Client: A tyrosine on one of my target's helices sits surrounded by binder residues. The target is a bacterial DUF86 domain-containing protein, and the binder is a nanobody.

Target: MERIRQKIGRINEHLSIIRAIKDDCSRKFAVDPIYRGALLHYLYLLSDGCIVLAELVIKHKGLRLPQSYAESFDILGESKVLDEDFAYRFASIAGFRNFLAHDYEKIDQEVICGAIMNSLNDVDIFLQHIRKSMGLVG

Starting nanobody: EVQLVESGGGLVQPGGSLTLSCAASGSTDGIDRMAWYRQAPGKKRELVAGISSDGSTRYMDSVKGRFTISRDNAKNSVYLQMNSLRAEDTAVYYCAAIDVLGFGGQYWGQGTLVTVSS

Predicted complex (target, then binder):
């Protein structure tokens, strides 16, 4: 339980950092390597943190072991920790994390600045469902 | 952009079969999961079946054993084999594709109507 609380806190911290710099993305991403590096690093930490949190919840609830990072979210959907439709869509965060780790030079600025900034709210929804399922308030 | 085109819908008798097809075109490099959703009149759109690029599948409980989702990665196509159709399977069926680069972002087809009527 304590590890779950700590992981939620770190995810919120990374969200806060990303939100503080997100509005500069279209202006700076292509031309400022320090901005680009910071944004991509915190997006990696955010996505990896969500995967780790999903695994911690699976272990805490004694659910079946996932065979992939994406399957962790499917398991949480099956067990009703997450809404099943949301879980199926949100599982794409595992592919995103792997893309950032291995293929970051292929990232299209318009895709990352537009789509990612609109998708940060899904992390809030994920955390809300986890908190509710674990009996954690606020 | 990703464009999705469904086909194979139609009118079928209870107990009958249909195969739905969905072809993806455009910027498909980030597409990992594809799925079939359906929406019956007066109901919410619901996930029917999903398939990942590695072949992993999932199904809603009411269709398990009757429907089979499959995928041809070379053709960027997904299929839904629907057997033992029932009146409650009547709905507009939508193909969806989920892009890993915009996690939670989805592309939708226009839908294909399946009517199961005696």
């Amino acid at each position: 339980m304590e590890r779950i609380r700590q992981k939620i806190g770190r995810i919120n911290e990374h969200l806060s950092i990303i939100r503080a710099i997100k509005d500069d993305c279209s202006r700076k991403f292509a031309v400022d390597p320090i901005y680009r590096g910071a944004l991509l690093h915190y997006l990696y930490l955010l996505s990896d943190g969500c995967i780790v949190l999903a695994e911690l919840v699976i272990k805490h609830k004694g659910l079946r072991l996932p065979q992939s990072y994406a399957e962790s979210f499917d398991i949480l959907g099956e067990s009703k920790v997450l809404d099943e439709d949301f879980a199926y869509r949100f599982a794409s965060i595992a592919g995103f994390r792997n893309f950032l780790a291995h293929d970051y030079e292929k990232i299209d600025q318009e895709v990352i600045c537009g789509a990612i900034m609109n998708s940060l709210n899904d992390v809030d929804i994920f955390l809300q469902h986890i908190r509710k399922s674990m009996g954690l308030v606020g | 952009e990703v464009q999705l085109v469904e086909s194979g819908g139609g009118l079928v008798q209870p107990g009958g079969s249909l195969t739905l097809s969905c072809a993806a075109s455009g910027s498909t490099d980030g597409i990992d999961r594809m799925a079939w959703y359906r929406q019956a009149p007066g109901k919410k759109r619901e996930l029917v079946a999903g398939i990942s690029s590695d072949g992993s599948t999932r199904y809603m409980d009411s269709v398990k054993g009757r429907f089979t989702i499959s995928r041809d990665n070379a053709k960027n196509s997904v299929y839904l084999q629907m057997n033992s159709l029932r009146a409650e399977d009547t709905a507009v069926y939508y193909c969806a594709a989920i892009d890993v680069l915009g996690f939670g972002g989805q592309y939708w087809g226009q839908g294909t109507l399946v009517t199961v009527s005696s």

Consultant: That is the target's Tyr88, numbering sequentially along each chain rather than by an antibody scheme. The binder's Arg33, Leu47, Arg58 and Ile98 lie against it, while CDR3 extends over a hydrophobic patch around the target's Phe96. Nothing here is measured; structures and outcomes alike come from prediction.

Client: The starting design is our first template. Does arginine in place of both Ser56 in CDR2 and Gly102 in CDR3 weaken or strengthen binding? Ser56 has no stable contact, and Gly102 grazes the target's Ala115, Ile116 and Ser119.

Consultant: It strengthens predicted binding, so this mutant becomes the template. Arg56 brushes the target's Gln67, Ser68 and Glu71, and Arg102 its Asn118 and Ser119. Such faint contacts don't explain the gain.

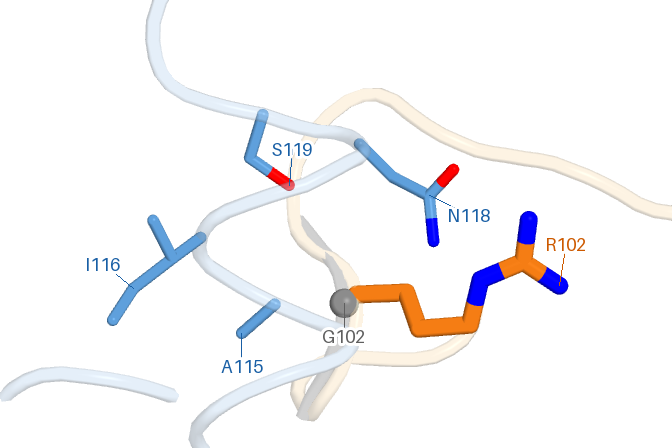
Arginine (orange) in place of Gly102 (gray), with the target's Ala115, Ile116, Asn118 and Ser119 in blue. Here and below, any dashes link polar atoms that lie close in one sampled model; the text follows the consensus of the predictions, so the two can differ.

Client: Take serine in place of Asp29, phenylalanine in place of Leu101 and alanine in place of Gly104. Asp29, in CDR1, has no steady partner. In CDR3, Leu101 meets the target's Phe99 and Val111, and Gly104 makes backbone hydrogen bonds to its Arg89 and Ser92. Is binding poorer, as my colleague thinks?

Consultant: No, it is predicted to be stronger, and all three mutations are kept. Phe101 adds the target's Phe96. Ala104 nestles against the target's Phe86, Arg89, Phe90 and Asp122, with backbone bonds to Arg89 and Asp122. Ser29 stays uninvolved, so fuller CDR3 packing is the likely reason.

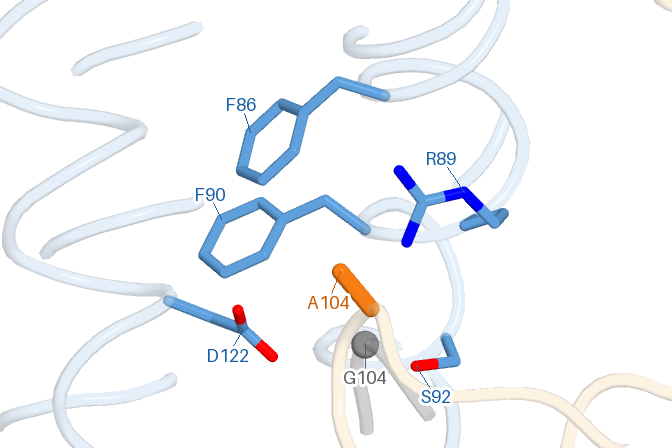
Alanine in place of Gly104, with the target's Phe86, Arg89, Phe90, Ser92 and Asp122.

Client: Which describes valine in place of Ser52, glycine in place of Arg58 and phenylalanine in place of Arg102: a stronger binder or a weaker one? In CDR2, Ser52 skims the target's Tyr88, while Arg58 rests on that ring and forms salt bridges with the target's Asp74 and Glu84. Arg102 has a backbone bond to its Ser119.

Consultant: A weaker one, by prediction, so the template stands. Val52 still skims Tyr88 and Phe102 meets the target's Ala115, but Gly58 loses contact. Stripping that side chain may be the cost, even though the binder's Arg56 picks up Asp74.

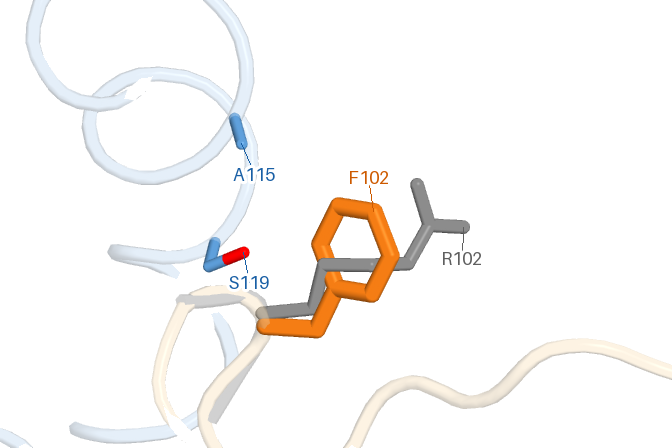
Phenylalanine in place of Arg102, with the target's Ala115 and Ser119.

Client: Rate leucine in place of Phe103 with arginine in place of Ala104: helps, hurts or neutral? Phe103 sits among target residues including Phe90, Ile93, Phe96, Ile116 and Val123; Ala104 adjoins the target's Arg89 and Asp122.

Consultant: It hurts predicted binding badly, and neither is kept. Leu103 packs against only the target's Ile93 and Ser119. Arg104 forms a salt bridge with Asp122 but approaches the positive Arg89. Bulk and repulsion at 104 may matter more than the lost ring, though this mutant cannot separate them.

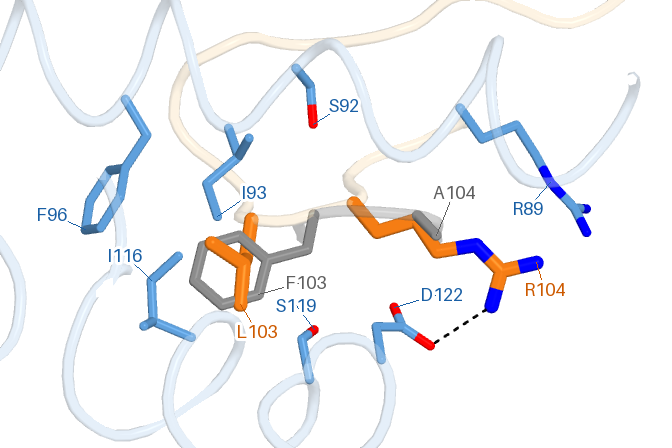
Leucine in place of Phe103 and arginine in place of Ala104, with the target's Arg89, Ile93, Phe96 and Asp122.

Client: Would alanine in place of Gln106, a CDR3 residue leaning on the target's Arg89, make a stronger or weaker candidate?

Consultant: Stronger, the prediction suggests, and it becomes the template. Ala106 hardly reaches Arg89, but the binder's framework residues Lys44 and Arg45 gain salt bridges to the target's Asp83 and Asp85. A shorter side chain may let the framework settle closer, although Arg45 also nears Arg89.

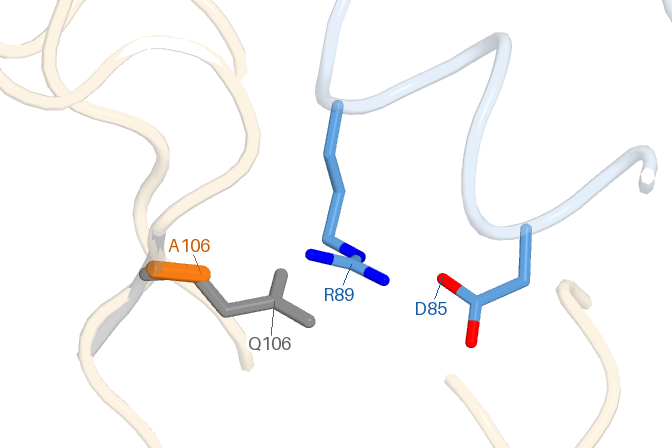
Alanine in place of Gln106, with the target's Asp85 and Arg89.

Client: Does tryptophan in place of Ile51, with lysine in place of Phe103, weaken or strengthen binding? Ile51, in CDR2, has a backbone bond to the target's Tyr88; Phe103 occupies the hydrophobic patch.

Consultant: It weakens modelled binding, so the template stays. Trp51 keeps the backbone bond. Lys103 lies along the target's Ile93 and Phe96 but loses its Phe90, Ile116 and Val123. Putting a charge in such oily surroundings is probably costly.

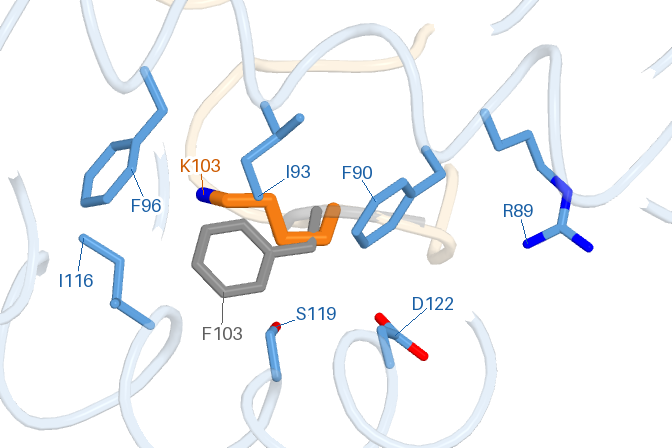
Lysine in place of Phe103, with the target's Phe90, Ile93, Phe96 and Ile116.

Client: My colleague expects poorer binding with asparagine in place of Arg33 and alanine in place of Gly50. Arg33, in CDR1, pairs with the target's Asp74, lies against its Tyr88 and hydrogen-bonds to that residue's backbone. Gly50, in CDR2, grazes Tyr88. Do you agree?

Consultant: Yes, predicted binding is far poorer, and both are dropped. Asn33 and Ala50 each press on Tyr88, but the arginine's salt bridge and hydrogen bond vanish, as does the backbone bond from the binder's Ile51. Packing apparently cannot replace those polar links.

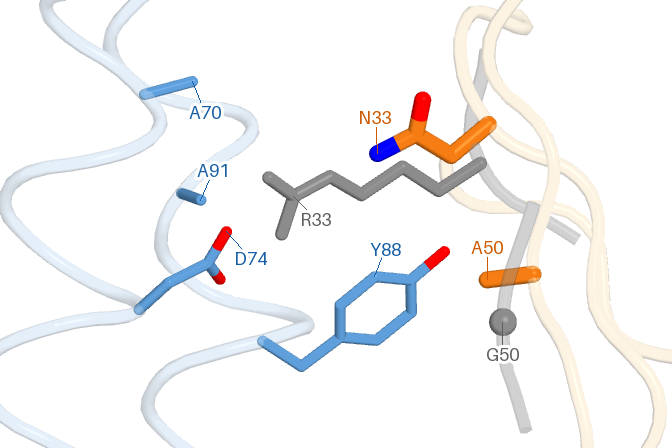
Asparagine in place of Arg33 and alanine in place of Gly50, with the target's Asp74 and Tyr88.

Client: Is the mutant with tryptophan in place of both Ile98 and Val100 a stronger or weaker binder? In CDR3, Ile98 contacts the target's Tyr88 and Arg89, and Val100 its Ser92 and Gly95.

Consultant: Much weaker, as computed, leaving the template unchanged. Trp98 keeps the same partners and Trp100 reaches the target's Phe96 and Phe99, yet the binder's Lys44 and Arg45 lose their salt bridges. The large rings may prop the framework away.

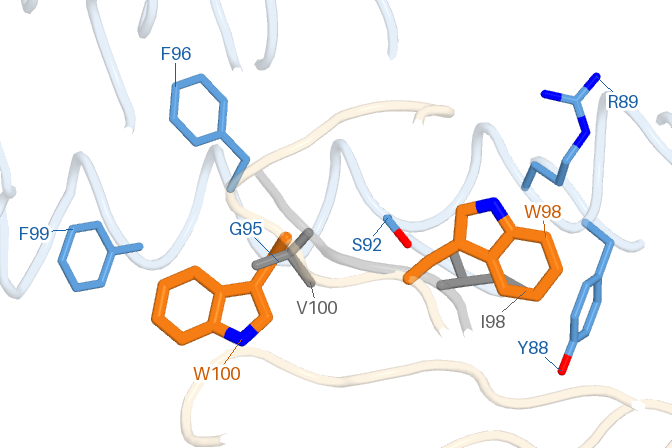
Tryptophan in place of Ile98 and Val100, with the target's Tyr88, Arg89, Gly95, Phe96 and Phe99.

Client: How do you rate lysine in place of Arg56 with aspartate in place of Ala104? Arg56 brushes the target's Ser68, and Ala104 tucks against its Phe86, Arg89, Phe90 and Asp122.

Consultant: It hurts greatly in the prediction, so neither carries forward. Lys56 has no stable contact. Asp104 retains the backbone bonds but leaves both phenylalanines and sits beside the negative Asp122. Repulsion and lost packing are plausible causes.

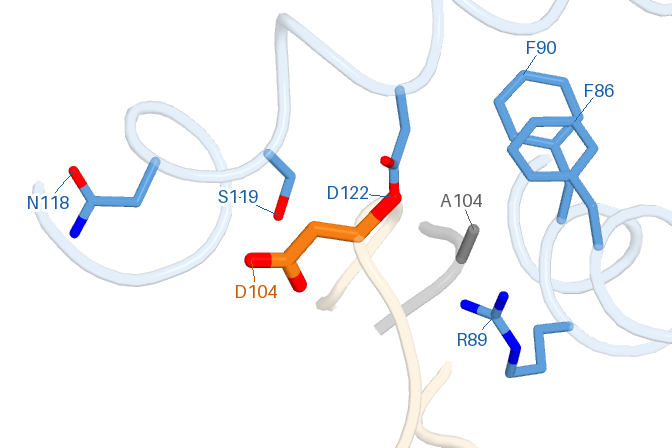
Aspartate in place of Ala104, with the target's Phe86, Arg89, Phe90 and Asp122.

Client: Would isoleucine in place of Val100 and leucine in place of Arg102 give a stronger or weaker candidate? Val100 touches the target's Ser92 and Gly95; Arg102 has a backbone bond to its Ser119.

Consultant: Stronger, it seems from the model, and this is the new template. Ile100 covers the target's Gly95, Phe96 and Phe99, Leu102 meets its Ala115, and the binder's Phe101 gains the target's Ile116. Together they probably extend hydrophobic contact without crowding.

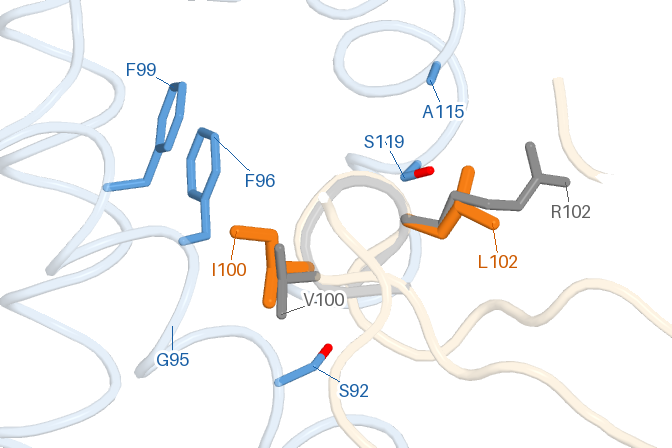
Isoleucine in place of Val100 and leucine in place of Arg102, with the target's Gly95, Phe96, Phe99 and Ala115.

Client: Does aspartate in place of Ala104 weaken or strengthen binding when paired with arginine in place of Gly105? Ala104 lies against the target's Phe86 and Phe90, and Gly105 just reaches its Arg89 and Asp122.

Consultant: It sharply weakens predicted binding, and the template holds. Asp104 forms a salt bridge with Arg89 but loses Phe90 and remains near Asp122. Arg105 only skims the target's Asn118, Ser119 and Asp122. With opposite charges flanking position 104, either charge there seems to meet repulsion.

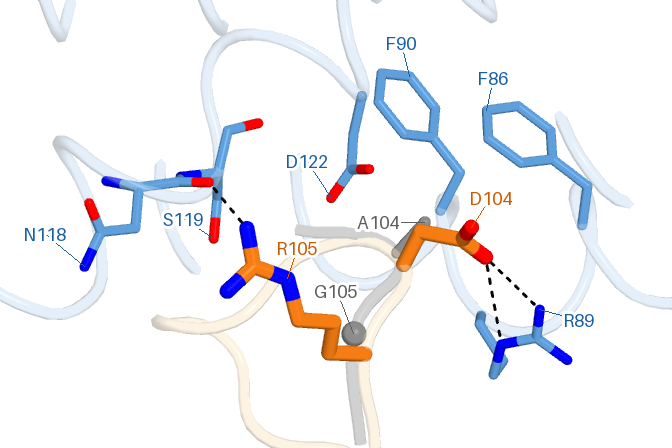
Aspartate in place of Ala104 and arginine in place of Gly105, with the target's Phe86, Arg89 and Asp122.

Client: Is binding poorer, as my colleague suspects, with glycine in place of Phe101 and proline in place of Gly105? Phe101 contacts the target's Phe96, Phe99, Val111 and Ile116; Gly105 grazes its Arg89 and Asp122.

Consultant: Yes, far poorer by prediction, so both are discarded. Gly101 makes only glancing contacts, and Pro105 brushes the target's Ser119. The binder's Phe103 and Ala104 also lose backbone bonds to the target's Ser92 and Arg89. Removing the ring probably leaves a gap, and proline may distort the loop.

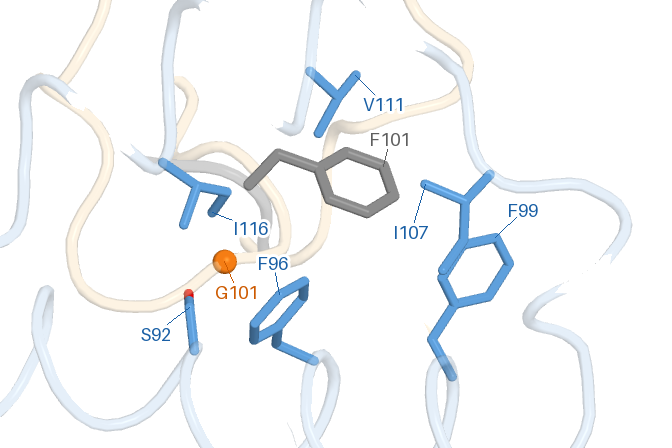
Glycine in place of Phe101, with the target's Phe96, Phe99, Val111 and Ile116.

Client: Which fits glycine in place of Asp54, serine in place of Arg56 and tyrosine in place of Arg58: stronger or weaker? In this CDR2 stretch, Asp54 has no steady partner, Arg56 skims the target's Ser68, and Arg58 engages its Glu84 and Tyr88.

Consultant: Neither; predicted binding is about equal, and the template stays. Gly54 and Ser56 make no lasting contact. Tyr58 hydrogen-bonds to Glu84 and lies against Tyr88, apparently an adequate substitute for arginine and its salt bridge.

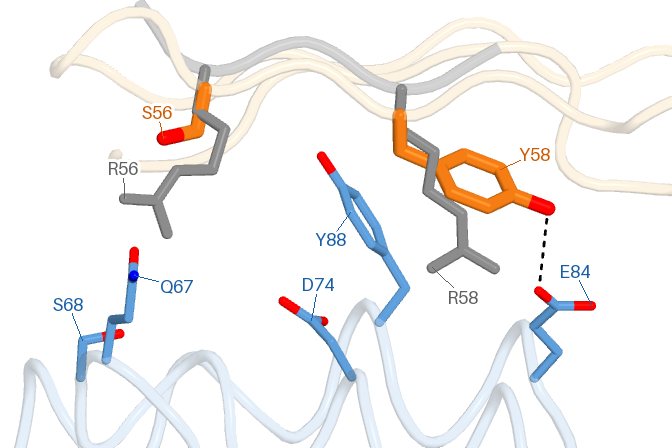
Tyrosine in place of Arg58 and serine in place of Arg56, with the target's Ser68, Glu84 and Tyr88.

Client: Rate isoleucine in place of Arg33 with methionine in place of Arg58. Both arginines flank the target's Tyr88, pairing with its Asp74 and Glu84 respectively.

Consultant: It hurts computed binding, so neither is retained. Both replacements still touch Tyr88, and Met58 touches Glu84, but the salt bridges are gone. Nonpolar side chains probably serve these acidic neighbours poorly.

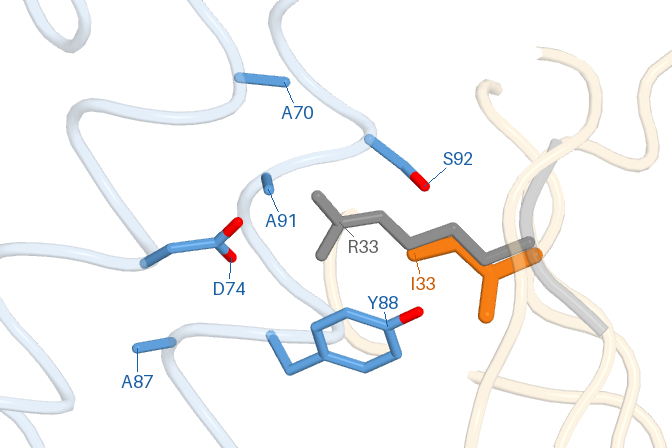
Isoleucine in place of Arg33, with the target's Asp74 and Tyr88.

Client: Would arginine in place of Leu102 and leucine in place of Phe103 make a stronger or weaker candidate? Leu102 rests on the target's Ala115, and Phe103 spans the hydrophobic patch.

Consultant: Neither; it is modelled as roughly equivalent, and the template remains. Arg102 makes a backbone bond to the target's Ser119. Leu103 keeps the backbone bond to its Ser92 but packs against only Ile93 and Ser119. The contacts don't explain why so little changes, but the result points toward Arg104 as the problem in the earlier Leu103 mutant.

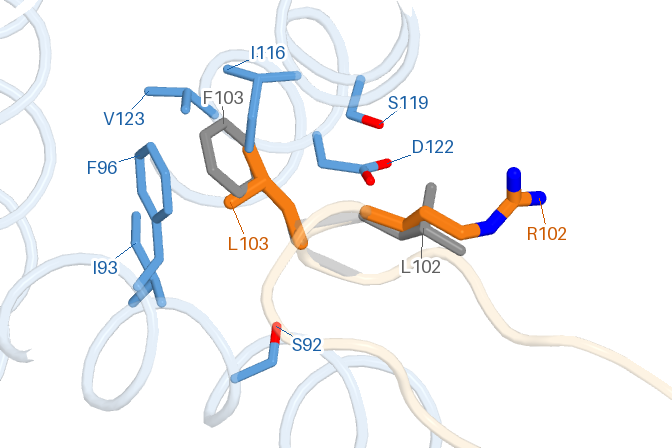
Arginine in place of Leu102 and leucine in place of Phe103, with the target's Ser92, Ile93, Phe96 and Ser119.

Client: Which design is best overall?

Consultant: The current template: EVQLVESGGGLVQPGGSLTLSCAASGSTSGIDRMAWYRQAPGKKRELVAGISSDGRTRYMDSVKGRFTISRDNAKNSVYLQMNSLRAEDTAVYYCAAIDIFLFAGAYWGQGTLVTVSS

It carries Ser29, Arg56, Ile100, Phe101, Leu102, Ala104 and Ala106. It is predicted to bind far better than the start, with a confidently modelled interface.

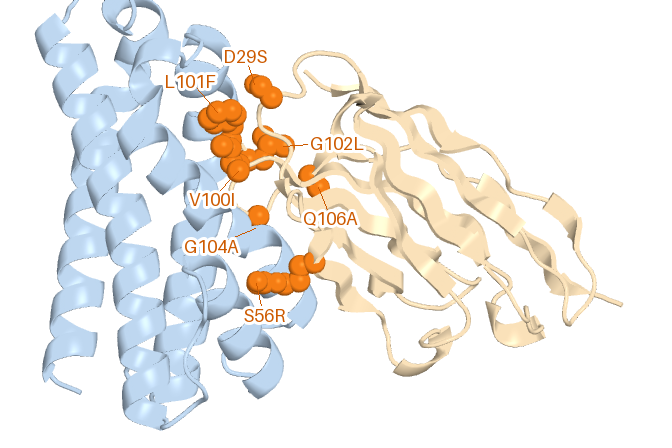
The final complex, with the target pale blue, the binder pale orange and side chains that differ from the start as orange spheres.

Client: So what does this target want from a binder?

Consultant: Around the target's Tyr88, the predictions favor side chains that both pack and bond to nearby acids: arginine at binder position 33, and arginine or tyrosine at 58. Across the hydrophobic patch, they favor a nonpolar CDR3, with isoleucine at 98 and 100, phenylalanine at 101, and phenylalanine at 103, where leucine can be tolerated. Small alanines suit 104 and 106, while 56 and 102 seem permissive.

They disfavor charge at 104, lysine at 103, paired tryptophans at 98 and 100, glycine at 101 with proline at 105, and giving up the polar contacts at 33 and 58. Most of these preferences are inferred from combined mutations; only alanine at 106 is assessed alone.